# An antibody Fv against a DUF2922 domain-containing protein from Enterococcus asini

Target sequence: MKKLRMTFLDSEGKRRNLEPRLTADNLPELTVRDCMNVLRDLNLFEKDDVKLYDQVKEAKYIETIETPIFED

Starting Fv, numbered sequentially along each chain: VH: EVQLQQSGPELEKPGASVKISCMASGYSDEMYVSNWVKQSNGKSLEWIGNIFAFQGFTRYNQKFKDKATLTVDKSSSTAYMQLKSLTSEDSAVYYCARIDLFESPSGVMDYWGQGTSVTVSS VL: DIVMTQSPATLSVTPGDRVSLSCRASQSIGNNLHWYQQKSHESPRLLIKYASESVIPSRFSGSGSGSDFTLSINSVEPEDVGVYYCQNYFDKVYTFGSGTKLEIK

Co-folded model of the target and the binder:
Amino acid sequence: MKKLRMTFLDSEGKRRNLEPRLTADNLPELTVRDCMNVLRDLNLFEKDDVKLYDQVKEAKYIETIETPIFED
Amino acid sequence: EVQLQQSGPELEKPGASVKISCMASGYSDEMYVSNWVKQSNGKSLEWIGNIFAFQGFTRYNQKFKDKATLTVDKSSSTAYMQLKSLTSEDSAVYYCARIDLFESPSGVMDYWGQGTSVTVSS
Amino acid sequence: DIVMTQSPATLSVTPGDRVSLSCRASQSIGNNLHWYQQKSHESPRLLIKYASESVIPSRFSGSGSGSDFTLSINSVEPEDVGVYYCQNYFDKVYTFGSGTKLEIK
């Protein structure tokens, strides 16, 4: 199962990840960029005077593959 | 398509509290902001505040900061607004309105519930 | 705080008329201005977002930027009766205009 990870830089330059729970596993680049631009531009997401989603940095799918060796 | 269903009409006494619900039909990815809007006298619209369902962050219009409390139940896709210390000035229709943030982000309130009438009488 | 001024307060028109509804912000808000229609006994419905982006292709169009905005209806029909609101989002606050009531006469 693939998970989408969207990465921003906050207003202090630190990385902030956002991983939506329910996503398609093949979203086009433009669709993901549009979502991240809206999150950046809404100006609703602050904590302790730090804007969490200040700059769009990257997005990627992460897939975990478990290959069993044995199971009793 | 997402539809928002609000709880039914409320008739309350001054000083009481009321909790209004707004449930989305169909599953949601929690990537939305639920707004609450007060309509007085069938005309005047005022933004009360909002809540980001995914992280629970809230923001209030300063006018309603001590009146309203916004919460979300993630498991049922239901947003709530509690109004406390009711007075006759709280008599109004209250709407929930959603801003979608993911996959098809609108950035605007484009899904609205049907409204909940609150009447405060003595 | 942004003050949104809508004019006229009430507009009485004949079916087929082309009409314009005005919304003015107390300061520049760029294009962060949206238009809603509310028919009797219904919730508000989004018509125009970001000043000019139509949500549904229709007789409604929006124009303007900065502080002066217009909603135009190119041929009014009886089902257009209702109240029209402008709304902005500026500096973390959502603000609605006072509304323009459209009626048929």

All structures and binding outcomes here are predictions, with no affinity measurements behind them.

## VH Ser28 to Asp, VH Phe102 to Leu, VL Asp91 to Asn

This mutant ranks better than the starting design and becomes the incumbent. In CDR-H3, Leu102 keeps the phenylalanine's packing against target Pro20, Thr23, Leu27 and Cys35 but gives up Met6. Asp28 in CDR-H1 only grazes target Arg21, and VL position 91 makes no lasting contact either way. VH Tyr27 and Glu30 gain packing on target Leu22 and Arg21, respectively, but the contacts do not clearly explain the improvement.

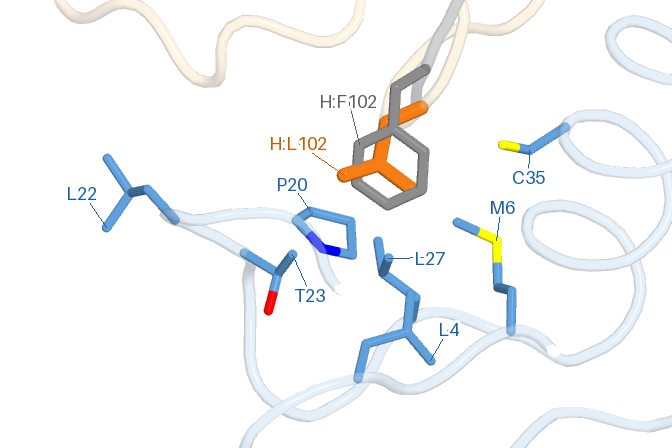
VH Phe102 to Leu, with the old side chain gray, the new one orange, and target residues including Met6, Pro20, Leu27 and Cys35 blue. Throughout, dashed lines are the polar contacts of just the one model drawn; some don't hold up in repeat predictions, and the text doesn't count them.

## VH Phe52 to Tyr, VH Leu102 to Tyr, VH Ser106 to Arg

Predicted binding is far worse than the incumbent's, and no reliable pose emerges. Phe52 in CDR-H2 had rested on target Leu39 and Phe45, and Leu102 also occupied largely nonpolar surroundings. Burying hydroxyls there, or placing arginine near target Val38, could each be costly.

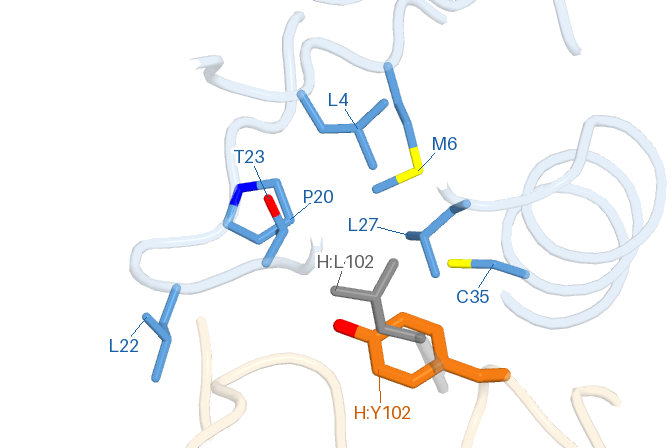
VH Leu102 to Tyr, overlaid on the incumbent's pose near target Pro20, Thr23, Leu27 and Cys35.

## VH Glu30 to Asp, VH Leu102 to Trp, VH Pro105 to Asn

The combination ranks worse. Trp102 reaches further than leucine, adding target Leu4 and Met6, but Asp30 loses the salt bridge to target Arg21, and Asn105 keeps target Asp34 while letting go of Cys35. The extra packing apparently cannot offset the other changes.

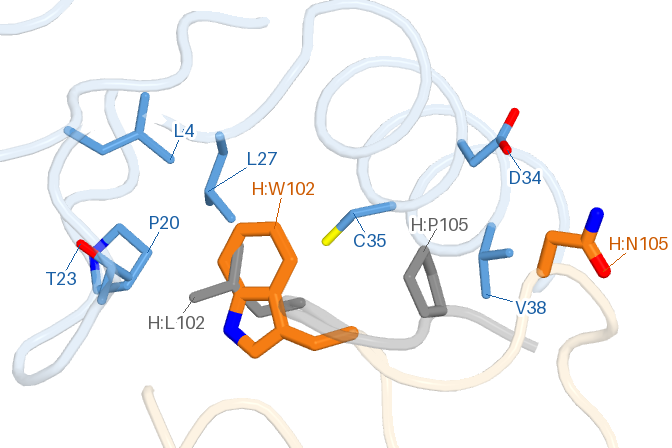
VH Leu102 to Trp and Pro105 to Asn beside target Leu4, Leu27, Asp34 and Cys35.

## VH Glu30 to Asp, VL Tyr94 to Trp

The ranking is essentially unchanged, so the incumbent stays. Asp30 trades the salt bridge with target Arg21 for a hydrogen bond to that residue's backbone. In CDR-L3, Trp94 settles against target Leu44, which tyrosine only brushed. The gains and losses may simply cancel.

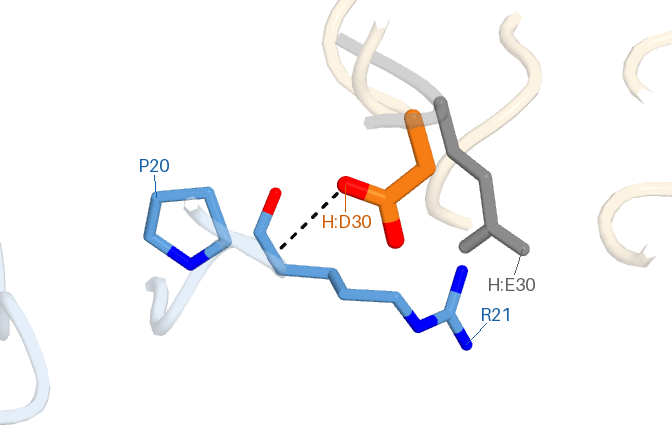
VH Glu30 to Asp beside target Pro20 and Arg21.

## VH Glu30 to Asp, VH Phe54 to Ala

This pair is predicted to bind better, and both mutations are carried forward. Asp30 again bonds to the backbone of target Arg21, now adding a main-chain to main-chain hydrogen bond. Ala54 surrenders the ring's packing on target Leu18, Glu19 and Pro20, while VH Phe52 and Gln55 pick up Leu18. Removing the ring may let the loops seat more closely, although Ala54 is never tested alone.

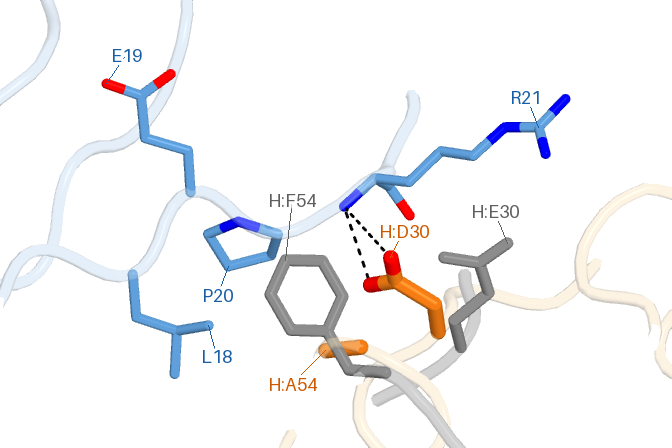
VH Glu30 to Asp and Phe54 to Ala along target Leu18, Glu19, Pro20 and Arg21.

## VH Asn50 to Val, VH Phe52 to Tyr, VH Pro105 to Tyr

These mutations are computed to be strongly unfavorable, leaving no dependable pose. In the incumbent, Phe52 nestles among target Leu18, Leu39, Phe45 and Tyr53, where a hydroxyl may not fit. Tyrosine could also crowd the target helix at Asp34 and Val38, where Pro105 lay. Asn50 had only skimmed target Leu44.

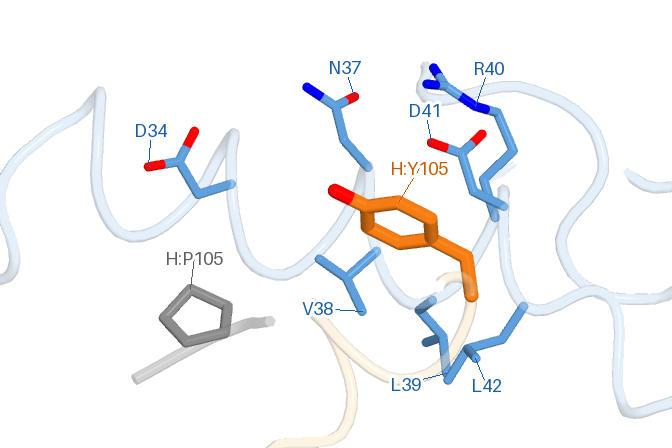
VH Pro105 to Tyr, superimposed on the incumbent's pose near target Asp34, Val38 and Leu42.

## VH Met31 to Lys, VH Phe52 to Ile, VH Ala54 to Met

The mutant ranks far worse and cannot be placed with confidence. Lysine brings a charge to where Met31 lay against target Met6, Leu18 and Pro20. Isoleucine is hydrophobic but lacks the flat ring of Phe52, and Met54 restores bulk near target Leu18. Any of these could disturb the fit.

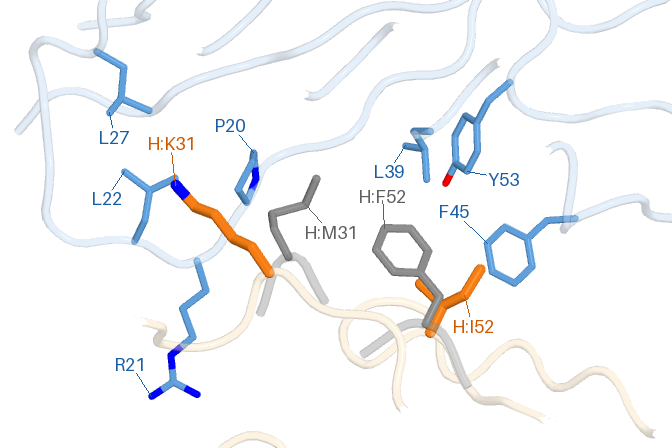
VH Phe52 to Ile and Met31 to Lys, laid over the incumbent's pose near target Pro20, Leu39, Phe45 and Tyr53.

## VH Val33 to Phe, VH Gln55 to Glu, VL Tyr94 to Trp

This mutant ranks better and takes over as the incumbent. In CDR-H1, Val33 reached only target Leu44, whereas Phe33 spans Leu39, Leu42, Leu44 and Phe45, plausibly filling spare room on that hydrophobic patch. Glu55 retains target Leu18 and adds a hydrogen bond to Tyr53, whose hydroxyl suits a carboxylate. VL Trp94 again meets target Leu44. Its earlier appearance in a neutral mutant hints that the VH mutations matter more, but none is isolated.

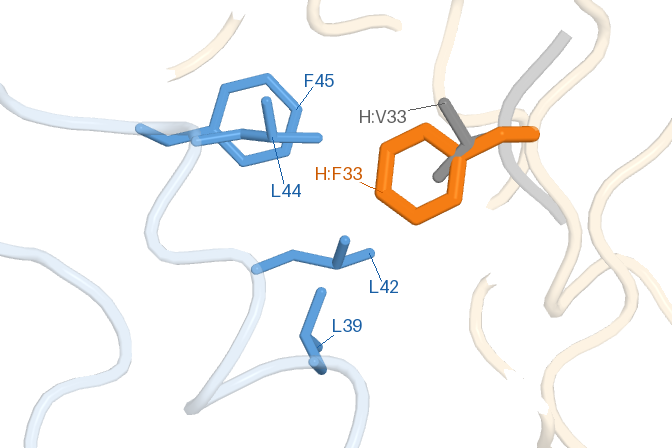
VH Val33 to Phe against target Leu39, Leu42, Leu44 and Phe45.

## VH Asp28 to Trp, VH Phe57 to Asp, VH Leu101 to Trp

Binding is predicted to be much worse. Trp101 extends the leucine's packing on target Val38 and Leu39 to Cys35 and Leu42. However, Trp28 forfeits a hydrogen bond to target Thr23, and Asp57 in CDR-H2 loses target Leu52 while leaving a charge against Phe45. Those polar changes, or strain from the bulkier rings, probably outweigh the added contact.

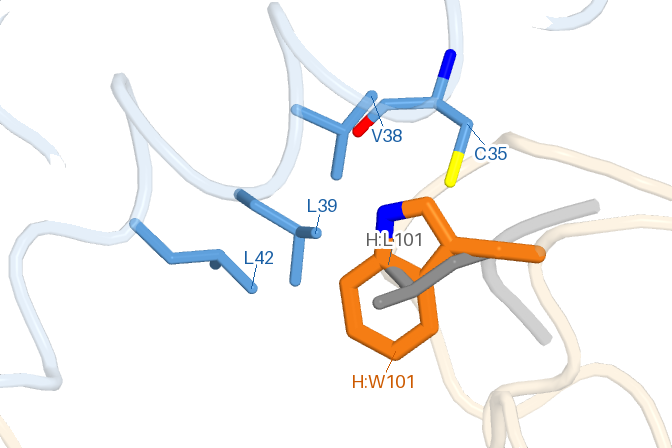
VH Leu101 to Trp against target Cys35, Val38, Leu39 and Leu42.

## VH Asp30 to Glu, VH Phe52 to Asn, VL Tyr89 to Phe

The result ranks far below the incumbent, with no credible pose. Asn52 puts a small polar group in the phenylalanine's hydrophobic seat. Phe89 lacks the hydroxyl that could bond to the backbone of target Leu42, and the longer Glu30 may upset the backbone pairing with target Arg21.

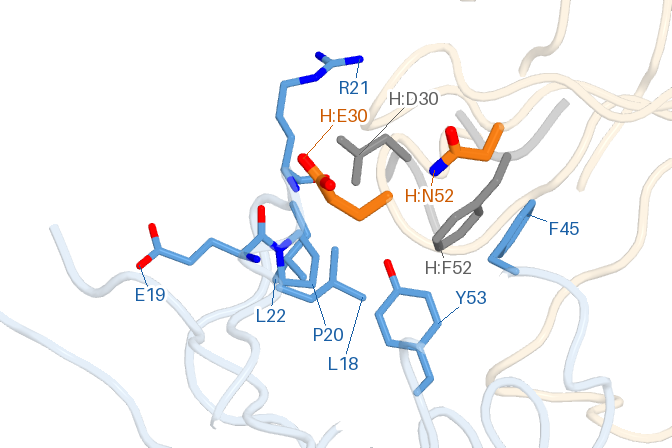
VH Asp30 to Glu and Phe52 to Asn, overlaid on the incumbent's pose near target Leu18, Arg21, Phe45 and Tyr53.

## VH Met31 to Ala, VH Glu103 to Leu, VH Gly107 to Ile

Predicted binding is about the same, and the incumbent remains. Ala31 keeps target Pro20 but loses Met6 and Leu18, while Ile107 in CDR-H3 gains packing on target Leu42. Position 103 makes no persistent contact as either residue. VH Asp28 swaps its hydrogen bond to target Thr23 for a salt bridge to Arg21. Methionine at 31 thus looks replaceable, at least in this combination.

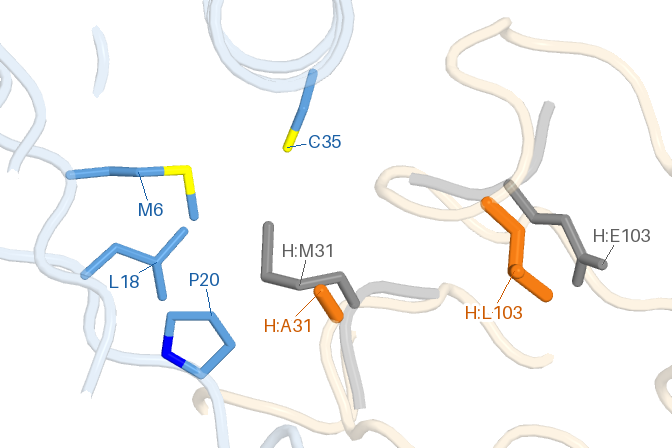
VH Met31 to Ala and Glu103 to Leu, with target Met6, Leu18, Pro20 and Cys35.

## VH Phe52 to Trp, VH Glu55 to His, VL Tyr89 to His

Together these are computed to be highly unfavorable. Trp52 still meets target Leu18, Leu39 and Phe45, but Tyr53 loses both its packing there and its hydrogen bond from position 55. VL His89 gives up the backbone bond to target Leu42 and the packing on Leu44. Weakening both sites at once is a likely explanation.

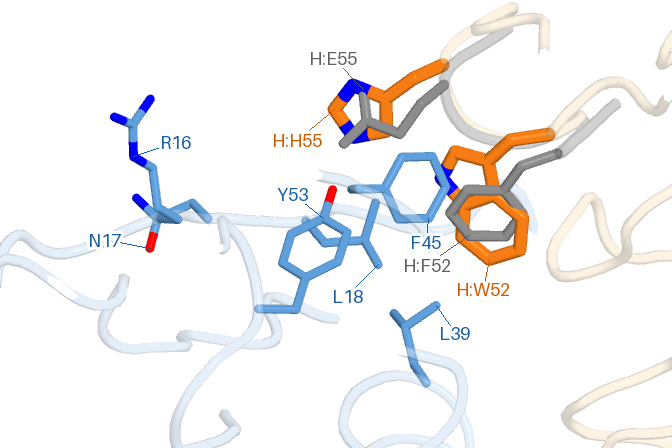
VH Phe52 to Trp and Glu55 to His near target Leu18, Leu39, Phe45 and Tyr53.

## VH Asp30 to Ile, VH Asn50 to Trp, VL Lys92 to His

This mutant is predicted to bind far worse. Ile30 retains target Pro20 but loses the hydrogen bonds to Arg21, and VL His92 drops the salt bridge to target Glu46. Trp50 adds packing on target Leu44 and Phe45, which seems poor compensation for those polar links.

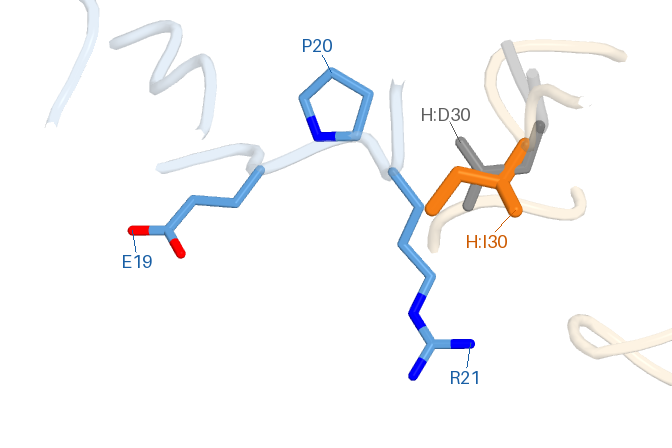
VH Asp30 to Ile beside target Glu19, Pro20 and Arg21.

## VH Phe52 to Glu, VH Phe57 to Met, VH Ser106 to Ile

The ranking falls sharply, and the pose is uncertain. Glu52 would bury a charge beside target Leu39 and Phe45, the most obvious liability. Met57 also removes the ring that covered target Phe45 and Leu52, while Ile106 enlarges a residue that scarcely met target Val38.

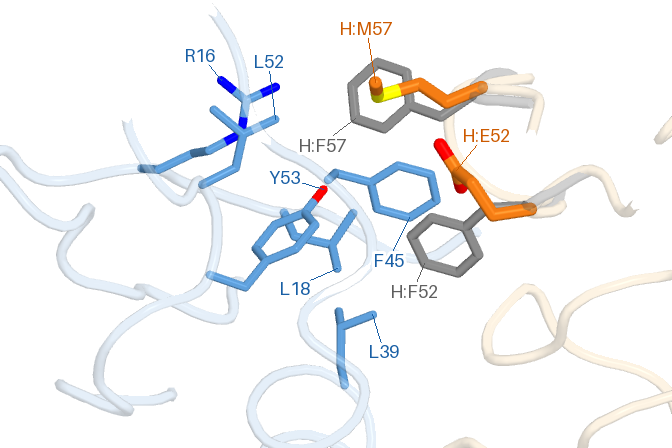
VH Phe52 to Glu and Phe57 to Met, superimposed on the incumbent's pose near target Leu39, Phe45, Leu52 and Tyr53.

## VH Asp30 to Glu, VH Phe57 to Gly, VH Leu101 to Phe

This set ranks much worse and yields no trustworthy pose. Gly57 removes the side chain covering target Phe45 and Leu52. Phe101 may crowd target Val38 and Leu39, and Glu30 may disturb the pairing with target Arg21, so the cause stays ambiguous.

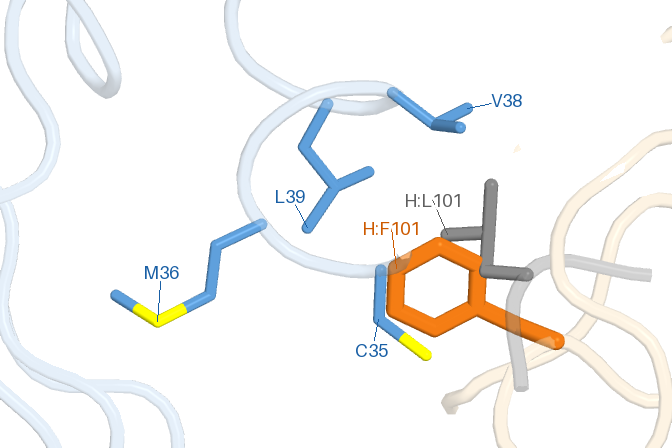
VH Leu101 to Phe near target Cys35, Met36, Val38 and Leu39.

## The resulting design

The best design carries VH Asp28, Asp30, Phe33, Ala54, Glu55 and Leu102 with VL Asn91 and Trp94. It ranks far better than the start, though its modelled interface is only moderately confident.

Final Fv: VH: EVQLQQSGPELEKPGASVKISCMASGYDDDMYFSNWVKQSNGKSLEWIGNIFAAEGFTRYNQKFKDKATLTVDKSSSTAYMQLKSLTSEDSAVYYCARIDLLESPSGVMDYWGQGTSVTVSS VL: DIVMTQSPATLSVTPGDRVSLSCRASQSIGNNLHWYQQKSHESPRLLIKYASESVIPSRFSGSGSGSDFTLSINSVEPEDVGVYYCQNYFNKVWTFGSGTKLEIK

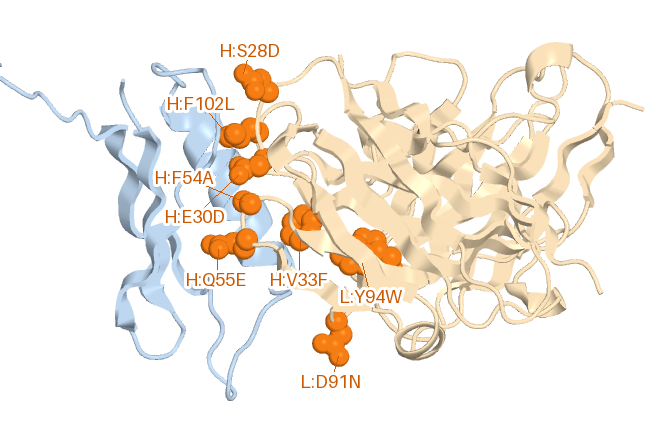
The whole complex, with the target pale blue, the Fv pale orange and the mutated side chains as orange spheres.

## What this target wants from a binder

The predictions favor close hydrophobic cover of target Leu18, Leu39, Leu42, Leu44, Phe45 and Leu52, supplied by phenylalanines at VH 33, 52 and 57, with VL Trp94 alongside. Every mutant replacing Phe52 or Phe57 ranks far worse, though always with other mutations present. Leucines at VH 101 and 102 suit the target helix from Cys35 to Leu39, and a small residue appears sufficient at VH 54.

Around that core, the models favor well-placed polar partners: VH Asp28 for target Thr23, VH Asp30 for the Arg21 backbone, VH Glu55 for Tyr53, VL Tyr89 for the Leu42 backbone and VL Lys92 for Glu46. They argue against putting charges on the hydrophobic surfaces, enlarging VH 101 or 102, and accepting extra packing at the price of these hydrogen bonds and the salt bridge.